User: This site on a diguanylate cyclase from Erysipelotrichales mixes hydrophobic and charged side chains beside a strand with exposed backbone. How can a nanobody cover the greasy parts while satisfying the polar groups?

Target: MCLITLQDHSKFESDKEKNKQYMEKVMHKIQASLCNGLRIGDIVSRFSVNQFVVLLPTCNYENAVLAIDRVLRKVRYSLNSTNFTIEISMEEVTPKE

Starting nanobody: QVQLVESVGGLVQPGDSLRLSCAASGPTFSRLSMAWFRQVPGKEREFVSHILRGGGALYADSVEGRFTISRDSAKRTVYLQMNTLAPEDTAAYYCAAIPGGHYSDSPRSPYLSWGQGTLVTVSS

Folding the sequences together gives this model.
């Protein structure tokens, strides 16, 4: 299970407040890209104001990261001039000890 | 704590190949994802490639098809094979380590450790 985070790296809190409307626009682009680019049996769920949870039932985590990266490449590219990044992480951190 | 040491870079001509290595010290190499970034003076570090702990590889569009990232767990080393080098590939190259469940193409992500950097120069 993958967590996708749209991270705002702006240094000042006042900049983050101004960015909220833009962040929501980017979140909608991410959702559209995931829904259009992933298969029917895949699950995309809005987890928070800046996060999605994605489950690819037939993929291990690493293959899921590759698939999600490919689907989001255009959105990621559109963010290159901004303080936003798209980060992908495992929902569950596995190693014990 | 993980310490990262890059190989010596080099001066090459356009079209040449060069292989960088990044040796990791510490007990947890097998649990890490590793990445390469590069930096031209006056610019922020730029994503080059990322290898997940199980071997899955990701690349920046500008290097895909030319560069190959790989890892050798026995040697605790990550490699970047750079083929068809061009003057725009000239940069200081840095390896970085992050917990194995994470992927980001941003140098702002909380990487655990960075190498000292190694200069690659592709002459025009």
């Amino acid at each position: 299970m993958c967590l996708i985070t749209l991270q705002d790296h702006s240094k000042f809190e006042s900049d983050k407040e101004k960015n909220k409307q833009y962040m929501e626009k980017v979140m909608h682009k991410i959702q559209a890209s995931l829904c259009n680019g992933l298969r029917i049996g895949d699950i995309v769920s809005r987890f928070s104001v800046n996060q999605f949870v994605v489950l690819l039932p037939t993929c291990n985590y690493e293959n899921a990261v590759l698939a999600i990266d490919r689907v989001l490449r255009k959105v990621r590219y559109s963010l290159n001039s901004t303080n936003f990044t798209i980060e992908i992480s495992m929902e569950e951190v596995t190693p014990k000890e | 704590q993980v310490q990262l040491v890059e190989s010596v870079g080099g001066l090459v001509q356009p079209g040449d190949s060069l292989r960088l290595s990044c040796a990791a010290s510490g007990p947890t190499f097998s649990r890490l994802s590793m990445a390469w970034f590069r930096q031209v003076p006056g610019k922020e570090r730029e994503f080059v490639s990322h290898i997940l702990r199980g071997g899955g590889a990701l690349y920046a569009d500008s290097v895909e098809g030319r560069f190959t990232i790989s890892r050798d767990s026995a040697k605790r080393t990550v490699y970047l094979q750079m083929n068809t080098l061009a003057p725009e590939d000239t940069a200081a190259y840095y390896c970085a380590a992050i917990p194995g469940g994470h992927y980001s193409d941003s140098p702002r992500s909380p990487y655990l450790s960075w190498g000292q950097g190694t200069l690659v120069t592709v002459s025009s």

Model: The starting binder lays CDR2 against a target helix and CDR3 along the strand. The structures and binding effects discussed here are all computed, not measured. Numbering is sequential along each chain and follows no antibody scheme.

User: With the starting design as the current lead, imagine a variant differing only by Y103D. How does its affinity compare?

Model: Predicted affinity is far lower. Tyr103 in CDR3 rests against target Val65, Asp69 and Ile88, hydrogen-bonds to Asp69 and pairs backbones with Ile88. The variant has no reliable pose. Aspartate probably sacrifices the ring's packing while bringing negative charge near target Asp69.

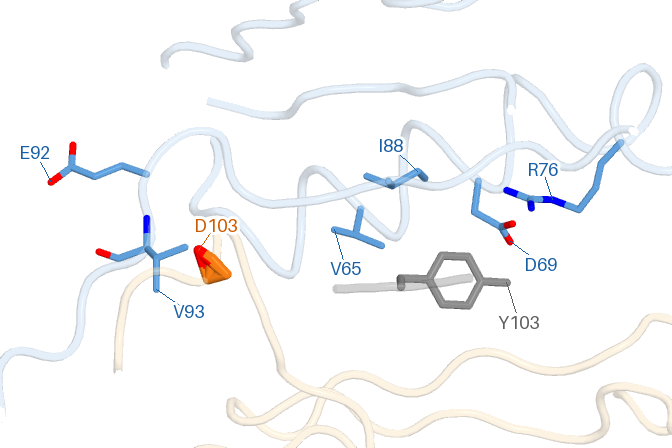
Y103D is laid onto the earlier pose, with the old side chain gray, the new one orange and target residues, including Val65, Asp69 and Ile88, blue. Only one of the repeated predictions is pictured each time, with dashes for its possible hydrogen bonds; a bond that most other predictions lack is treated as absent in the text.

User: How would binding shift with R31K and L52Y?

Model: It is predicted to weaken greatly. Arg31 in CDR1 has no lasting target contact, while Leu52 in CDR2 sits against target Glu62 and Val65. The variant cannot be placed confidently. Its interface location makes Tyr52 the likelier cause, but neither mutation is isolated.

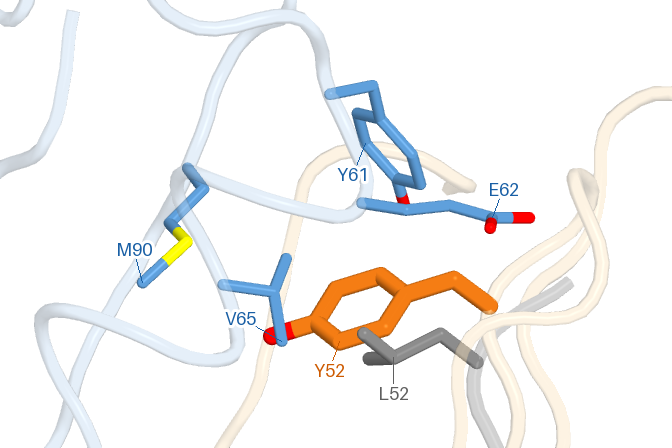
L52Y is shown with target Tyr61, Glu62, Val65 and Met90.

User: How would you characterise the impact of R31F and Y103W on the bound state?

Model: The modelled bound state is destabilised, and its geometry is uncertain. Tryptophan keeps an aromatic surface at binder position 103, but is bulkier and lacks tyrosine's hydroxyl for bonding to target Asp69. That may explain the loss, though Phe31 could contribute.

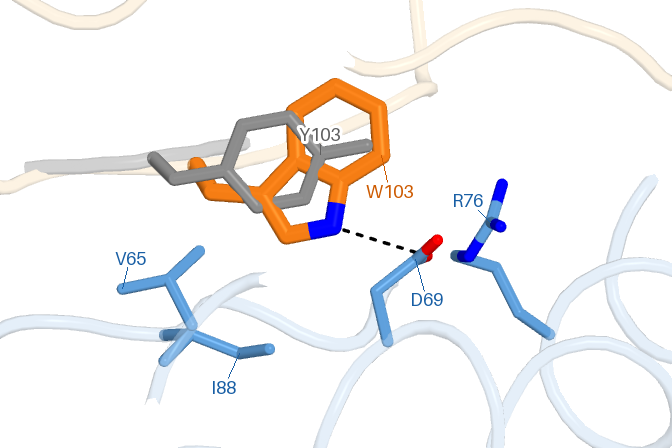
Y103W appears beside target Val65, Asp69, Arg76 and Ile88.

User: Tell me whether A57T with L58D affects binding.

Model: It seems to: predicted binding weakens sharply. In CDR2, Ala57 only grazes target Leu66, whereas Leu58 covers target Val65, Leu66 and Asp69. No dependable pose emerges for the pair. Asp58 plausibly suits neither the hydrophobic patch nor its acidic neighbour.

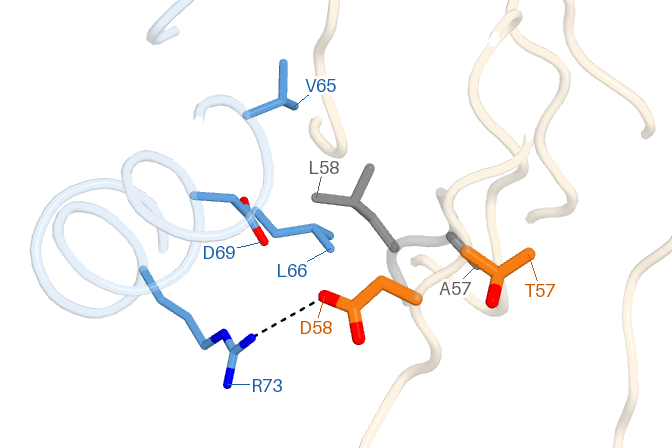
A57T and L58D are shown with target Val65, Leu66, Asp69 and Arg73.

User: How would a variant carrying H102I and Y103D compare in affinity?

Model: Its computed affinity is much lower. Binder His102 lightly touches target Tyr61, Ile88 and Ser89 in the current lead, and the variant has no convincing placement. Y103D is already very damaging alone, so this shows only that Ile102 does not rescue it.

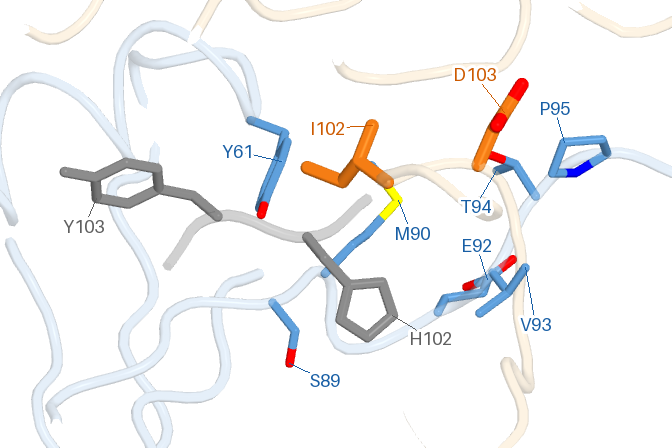
H102I and Y103D are laid onto the earlier pose near target Tyr61, Ser89 and Met90.

User: What happens to binding if the nanobody takes on L58I and G101T?

Model: It is predicted to strengthen, and this variant becomes the current lead. Ile58 keeps leucine's contacts with target Leu66 and Asp69 but leaves Val65. Thr101 in CDR3 retains glycine's backbone hydrogen bonds to target Tyr61 and Met90, and adds packing against Met90. That packing may help offset the lost backbone bonds from binder Gly55 and Gly56 to target Glu62, although the credit belongs to the pair.

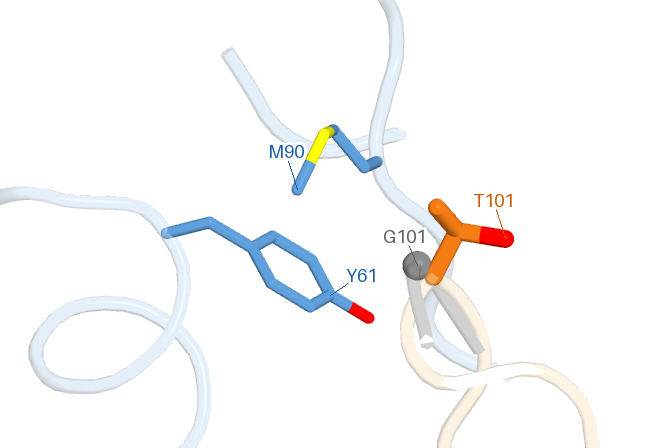
G101T is shown with target Tyr61 and Met90.

User: What does Y103M do to the bound state?

Model: It strongly destabilises the predicted complex. Met103 keeps the backbone bond to target Ile88 and touches Val65 and Arg76, but loses tyrosine's packing against Asp69 and Ile88 and its hydrogen bond to Asp69. Binder Ser104 also loses a hydrogen bond to target Glu87, while binder Gly56 regains its bond to target Glu62. Hydrophobic bulk alone appears insufficient here.

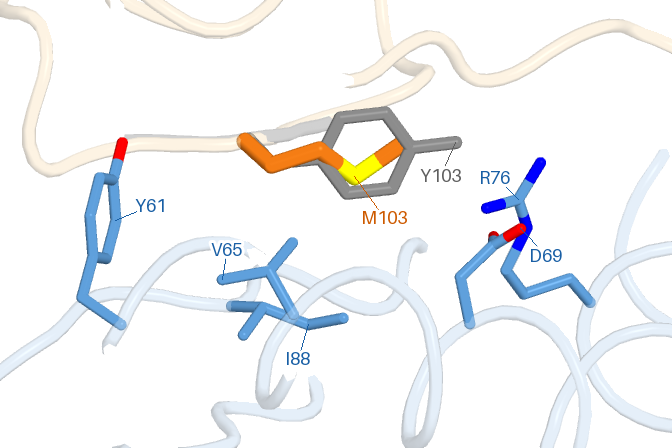
Y103M appears among target Tyr61, Val65, Asp69, Arg76 and Ile88.

User: Does R108G affect binding?

Model: Apparently so: modelled binding weakens. Arg108 in CDR3 leans on target His9 and hydrogen-bonds to Asn83, both in loops, whereas glycine merely brushes His9. Binder Tyr103 also stops packing against target Asp69, and binder Ser104 loses its bond to target Glu87. The long side chain may steady CDR3 more broadly.

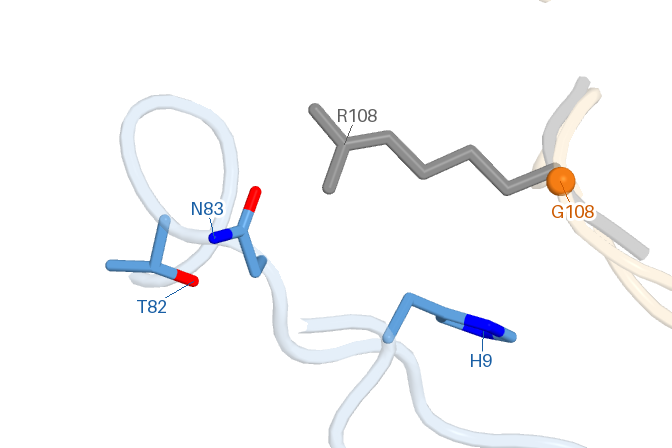
R108G is shown with target His9, Thr82 and Asn83.

User: Suppose the only difference from the current lead is L52G. How does affinity compare?

Model: It is expected to be far lower. Glycine removes the side chain that meets target Glu62 and Val65, and no trustworthy pose remains. This single mutation suggests that binder position 52 needs a side chain against the helix, though added flexibility could also hurt.

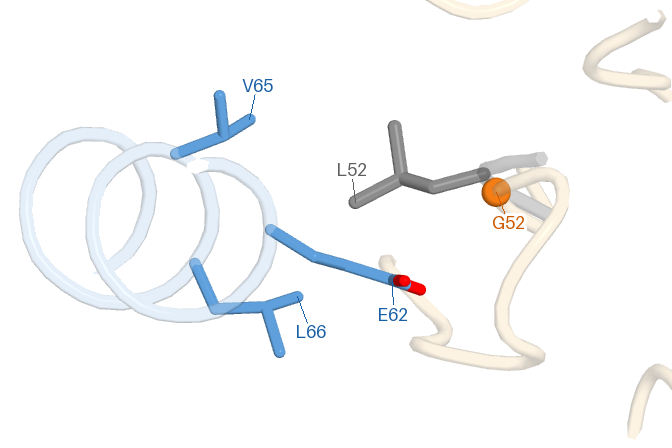
L52G appears beside target Glu62, Val65 and Leu66.

User: How would L52K together with S104H shift binding?

Model: The prediction is a large weakening. The mutations replace binder Leu52, which lies against target Glu62 and Val65, and binder Ser104, which bonds to target Glu87. Lysine might seem a partner for Glu62, but no reliable pose supports that. Charge over Val65 or extra bulk near Glu87 could be responsible.

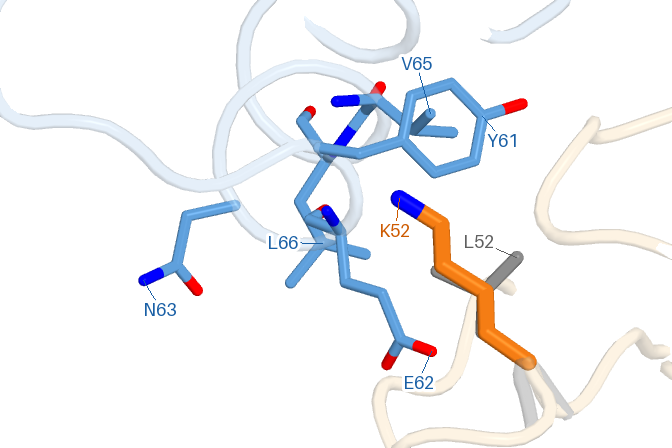
L52K is laid onto the earlier pose near target Glu62, Val65 and Leu66.

User: How does the bound state respond to R53P?

Model: It is predicted to be stabilised, so Pro53 joins the current lead. Arg53 in CDR2 makes a backbone hydrogen bond to target Glu62, while proline hardly touches that residue. The contacts do not explain the gain. Proline may hold the loop in a shape suited to binding.

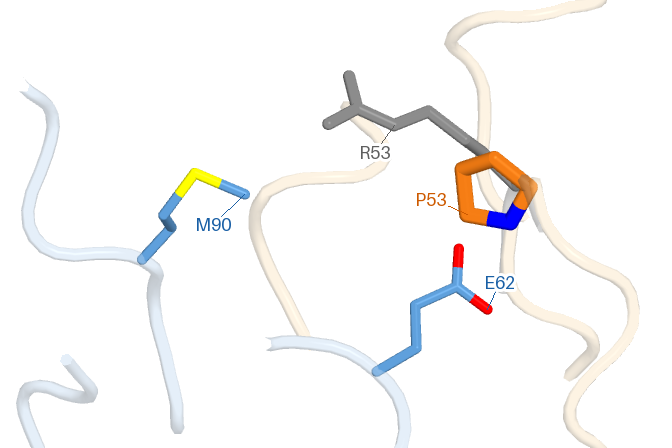
R53P is shown with target Glu62 and Met90.

User: Tell me whether G56A makes a difference.

Model: It seems to: computed binding improves, and the mutation is kept. Gly56 in CDR2 only skims target Glu62 and Leu66. Alanine nestles against both and makes a backbone hydrogen bond to Glu62. Its methyl group probably fills a small gap beside the helix.

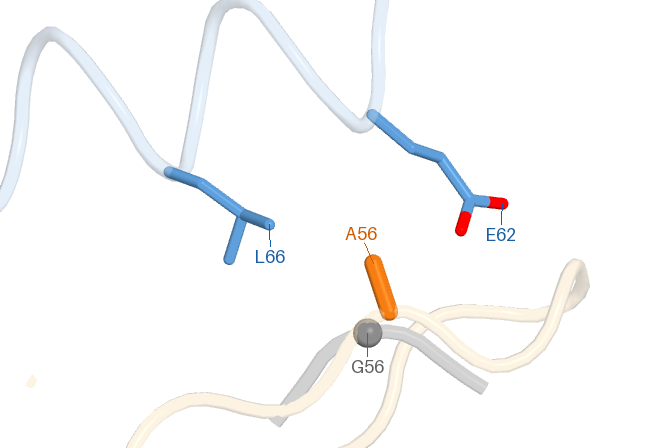
G56A appears beside target Glu62 and Leu66.

User: Picture the current lead with S106P. How does its affinity compare?

Model: Predicted affinity falls steeply. Ser106 in CDR3 rests against target Thr85, but proline makes no steady contact. Binder Thr101 also loses its backbone bond and packing with target Met90, and binder Ile58 comes away from target Asp69. Proline's constrained backbone may distort the loop and shift the wider interface.

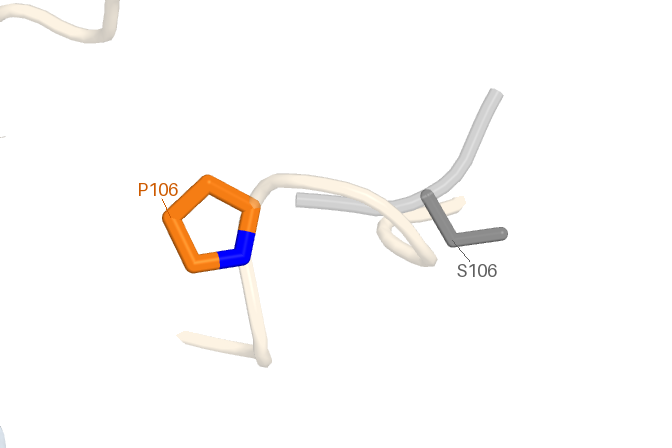
S106P is shown with the old binder laid onto the new pose and no target residue close enough to draw.

User: How would binding shift with S106L?

Model: It is expected to weaken greatly. Leucine still meets target Thr85, but binder His102 and Ser104 lose hydrogen bonds to target Glu87, and binder Arg108 loses its packing against target His9. Together with the proline result, this suggests that small, polar serine helps its neighbours sit properly.

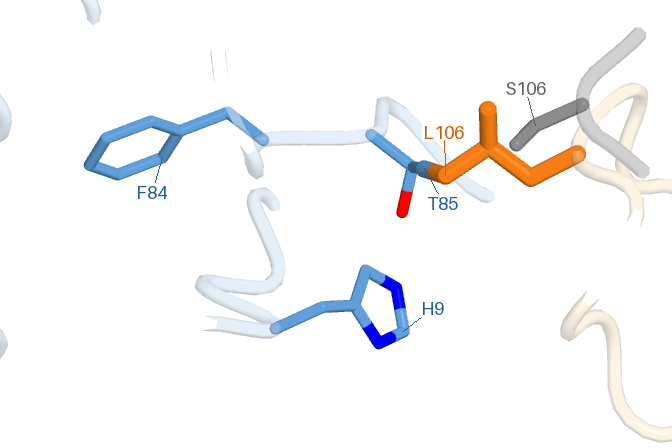
S106L is shown with target His9, Phe84 and Thr85.

User: What impact do I58N and S104F have on the bound state?

Model: The computed complex is heavily destabilised. In the current lead, Ile58 covers target Leu66 and Asp69, and binder Ser104 bonds to target Glu87; the variant cannot be positioned reliably. Polar asparagine may suit the helix poorly, and phenylalanine may crowd the strand, but their effects cannot be separated.

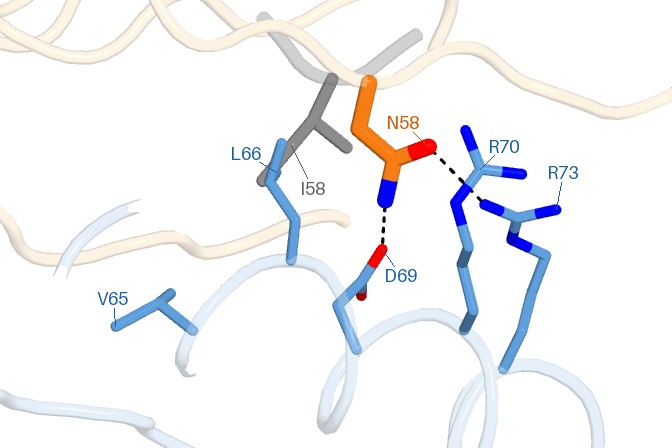
I58N appears among target Val65, Leu66, Asp69, Arg70 and Arg73.

User: Do L52F and D105T affect how the nanobody binds?

Model: They appear to: predicted binding improves, and both enter the current lead. Phe52 keeps leucine's contacts with target Glu62 and Val65 and also reaches Leu66, though binder Gly55 loses a backbone bond to target Glu62. Thr105 in CDR3 still lies against target Arg76, giving up aspartate's salt bridge but removing a negative charge near target Asp69.

Broader packing, reduced repulsion or both could explain the gain. The contrast with Tyr52 hints that a hydroxyl is unwelcome there, although those variants differ elsewhere too.

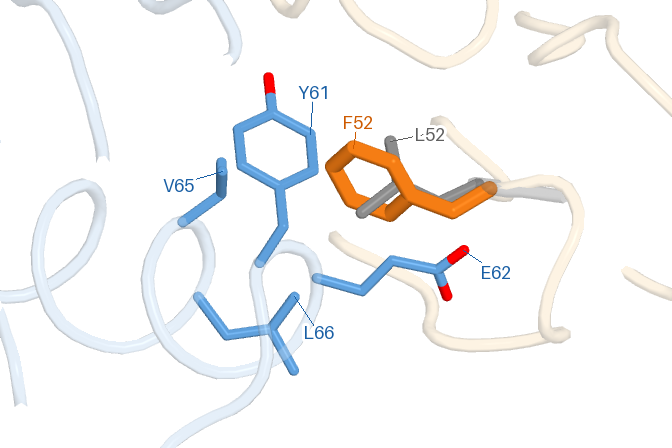
L52F is shown with target Tyr61, Glu62, Val65 and Leu66.

User: Imagine a variant differing only by S104G. How would its affinity compare?

Model: Its modelled affinity is higher, so it becomes the current lead. Serine's hydrogen bond to target Glu87 gives way to a faint touch, and binder Ala56 loses its backbone bond to target Glu62. These losses do not account for the improvement. Glycine may let CDR3 turn with less strain.

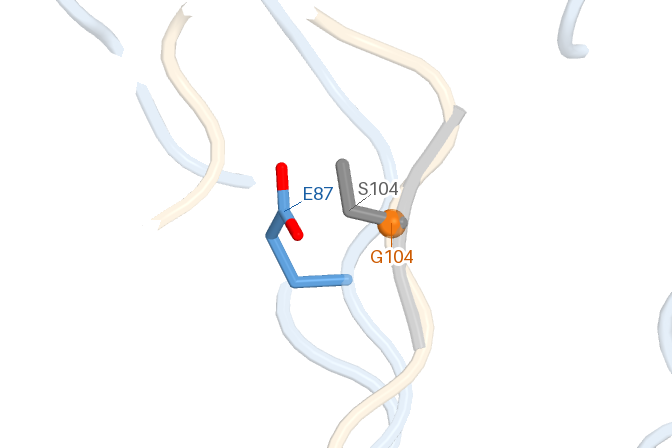
S104G appears beside target Glu87.

User: Which design is best overall?

Model: The one combining L52F, R53P, G56A, L58I, G101T, S104G and D105T. It is predicted to bind far better than the start, with a confidently modelled interface.

Its sequence is: QVQLVESVGGLVQPGDSLRLSCAASGPTFSRLSMAWFRQVPGKEREFVSHIFPGGAAIYADSVEGRFTISRDSAKRTVYLQMNTLAPEDTAAYYCAAIPGTHYGTSPRSPYLSWGQGTLVTVSS

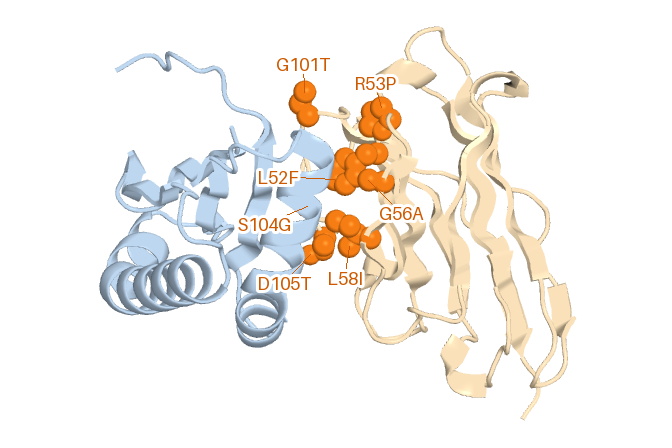
The final complex shows the target in pale blue and the binder in pale orange, with side chains that differ from the start as orange spheres.

User: What does this target want from a binder?

Model: The predictions favor hydrophobic cover over target Val65 and Leu66, supplied by binder Phe52, Ala56 and Ile58, with proline at neighbouring position 53. In CDR3 they favor Tyr103, which combines ring packing, a hydrogen bond to target Asp69 and backbone pairing with target Ile88. Binder Thr101 extends that pairing to target Met90.

Further along the binder, they favor glycine at 104, neutral threonine at 105 against target Arg76, small serine at 106, and long Arg108 reaching target His9 and Asn83. Framework Asp61 and Glu64 form modelled salt bridges with target Arg73, though no variant tests them.

The predictions argue against replacing Tyr103, removing the side chain at 52 or 108, and putting proline or leucine at 106. Lysine or tyrosine at 52, polar residues at 58 and large rings at 104 also look unfavorable, but that evidence comes only from paired mutations.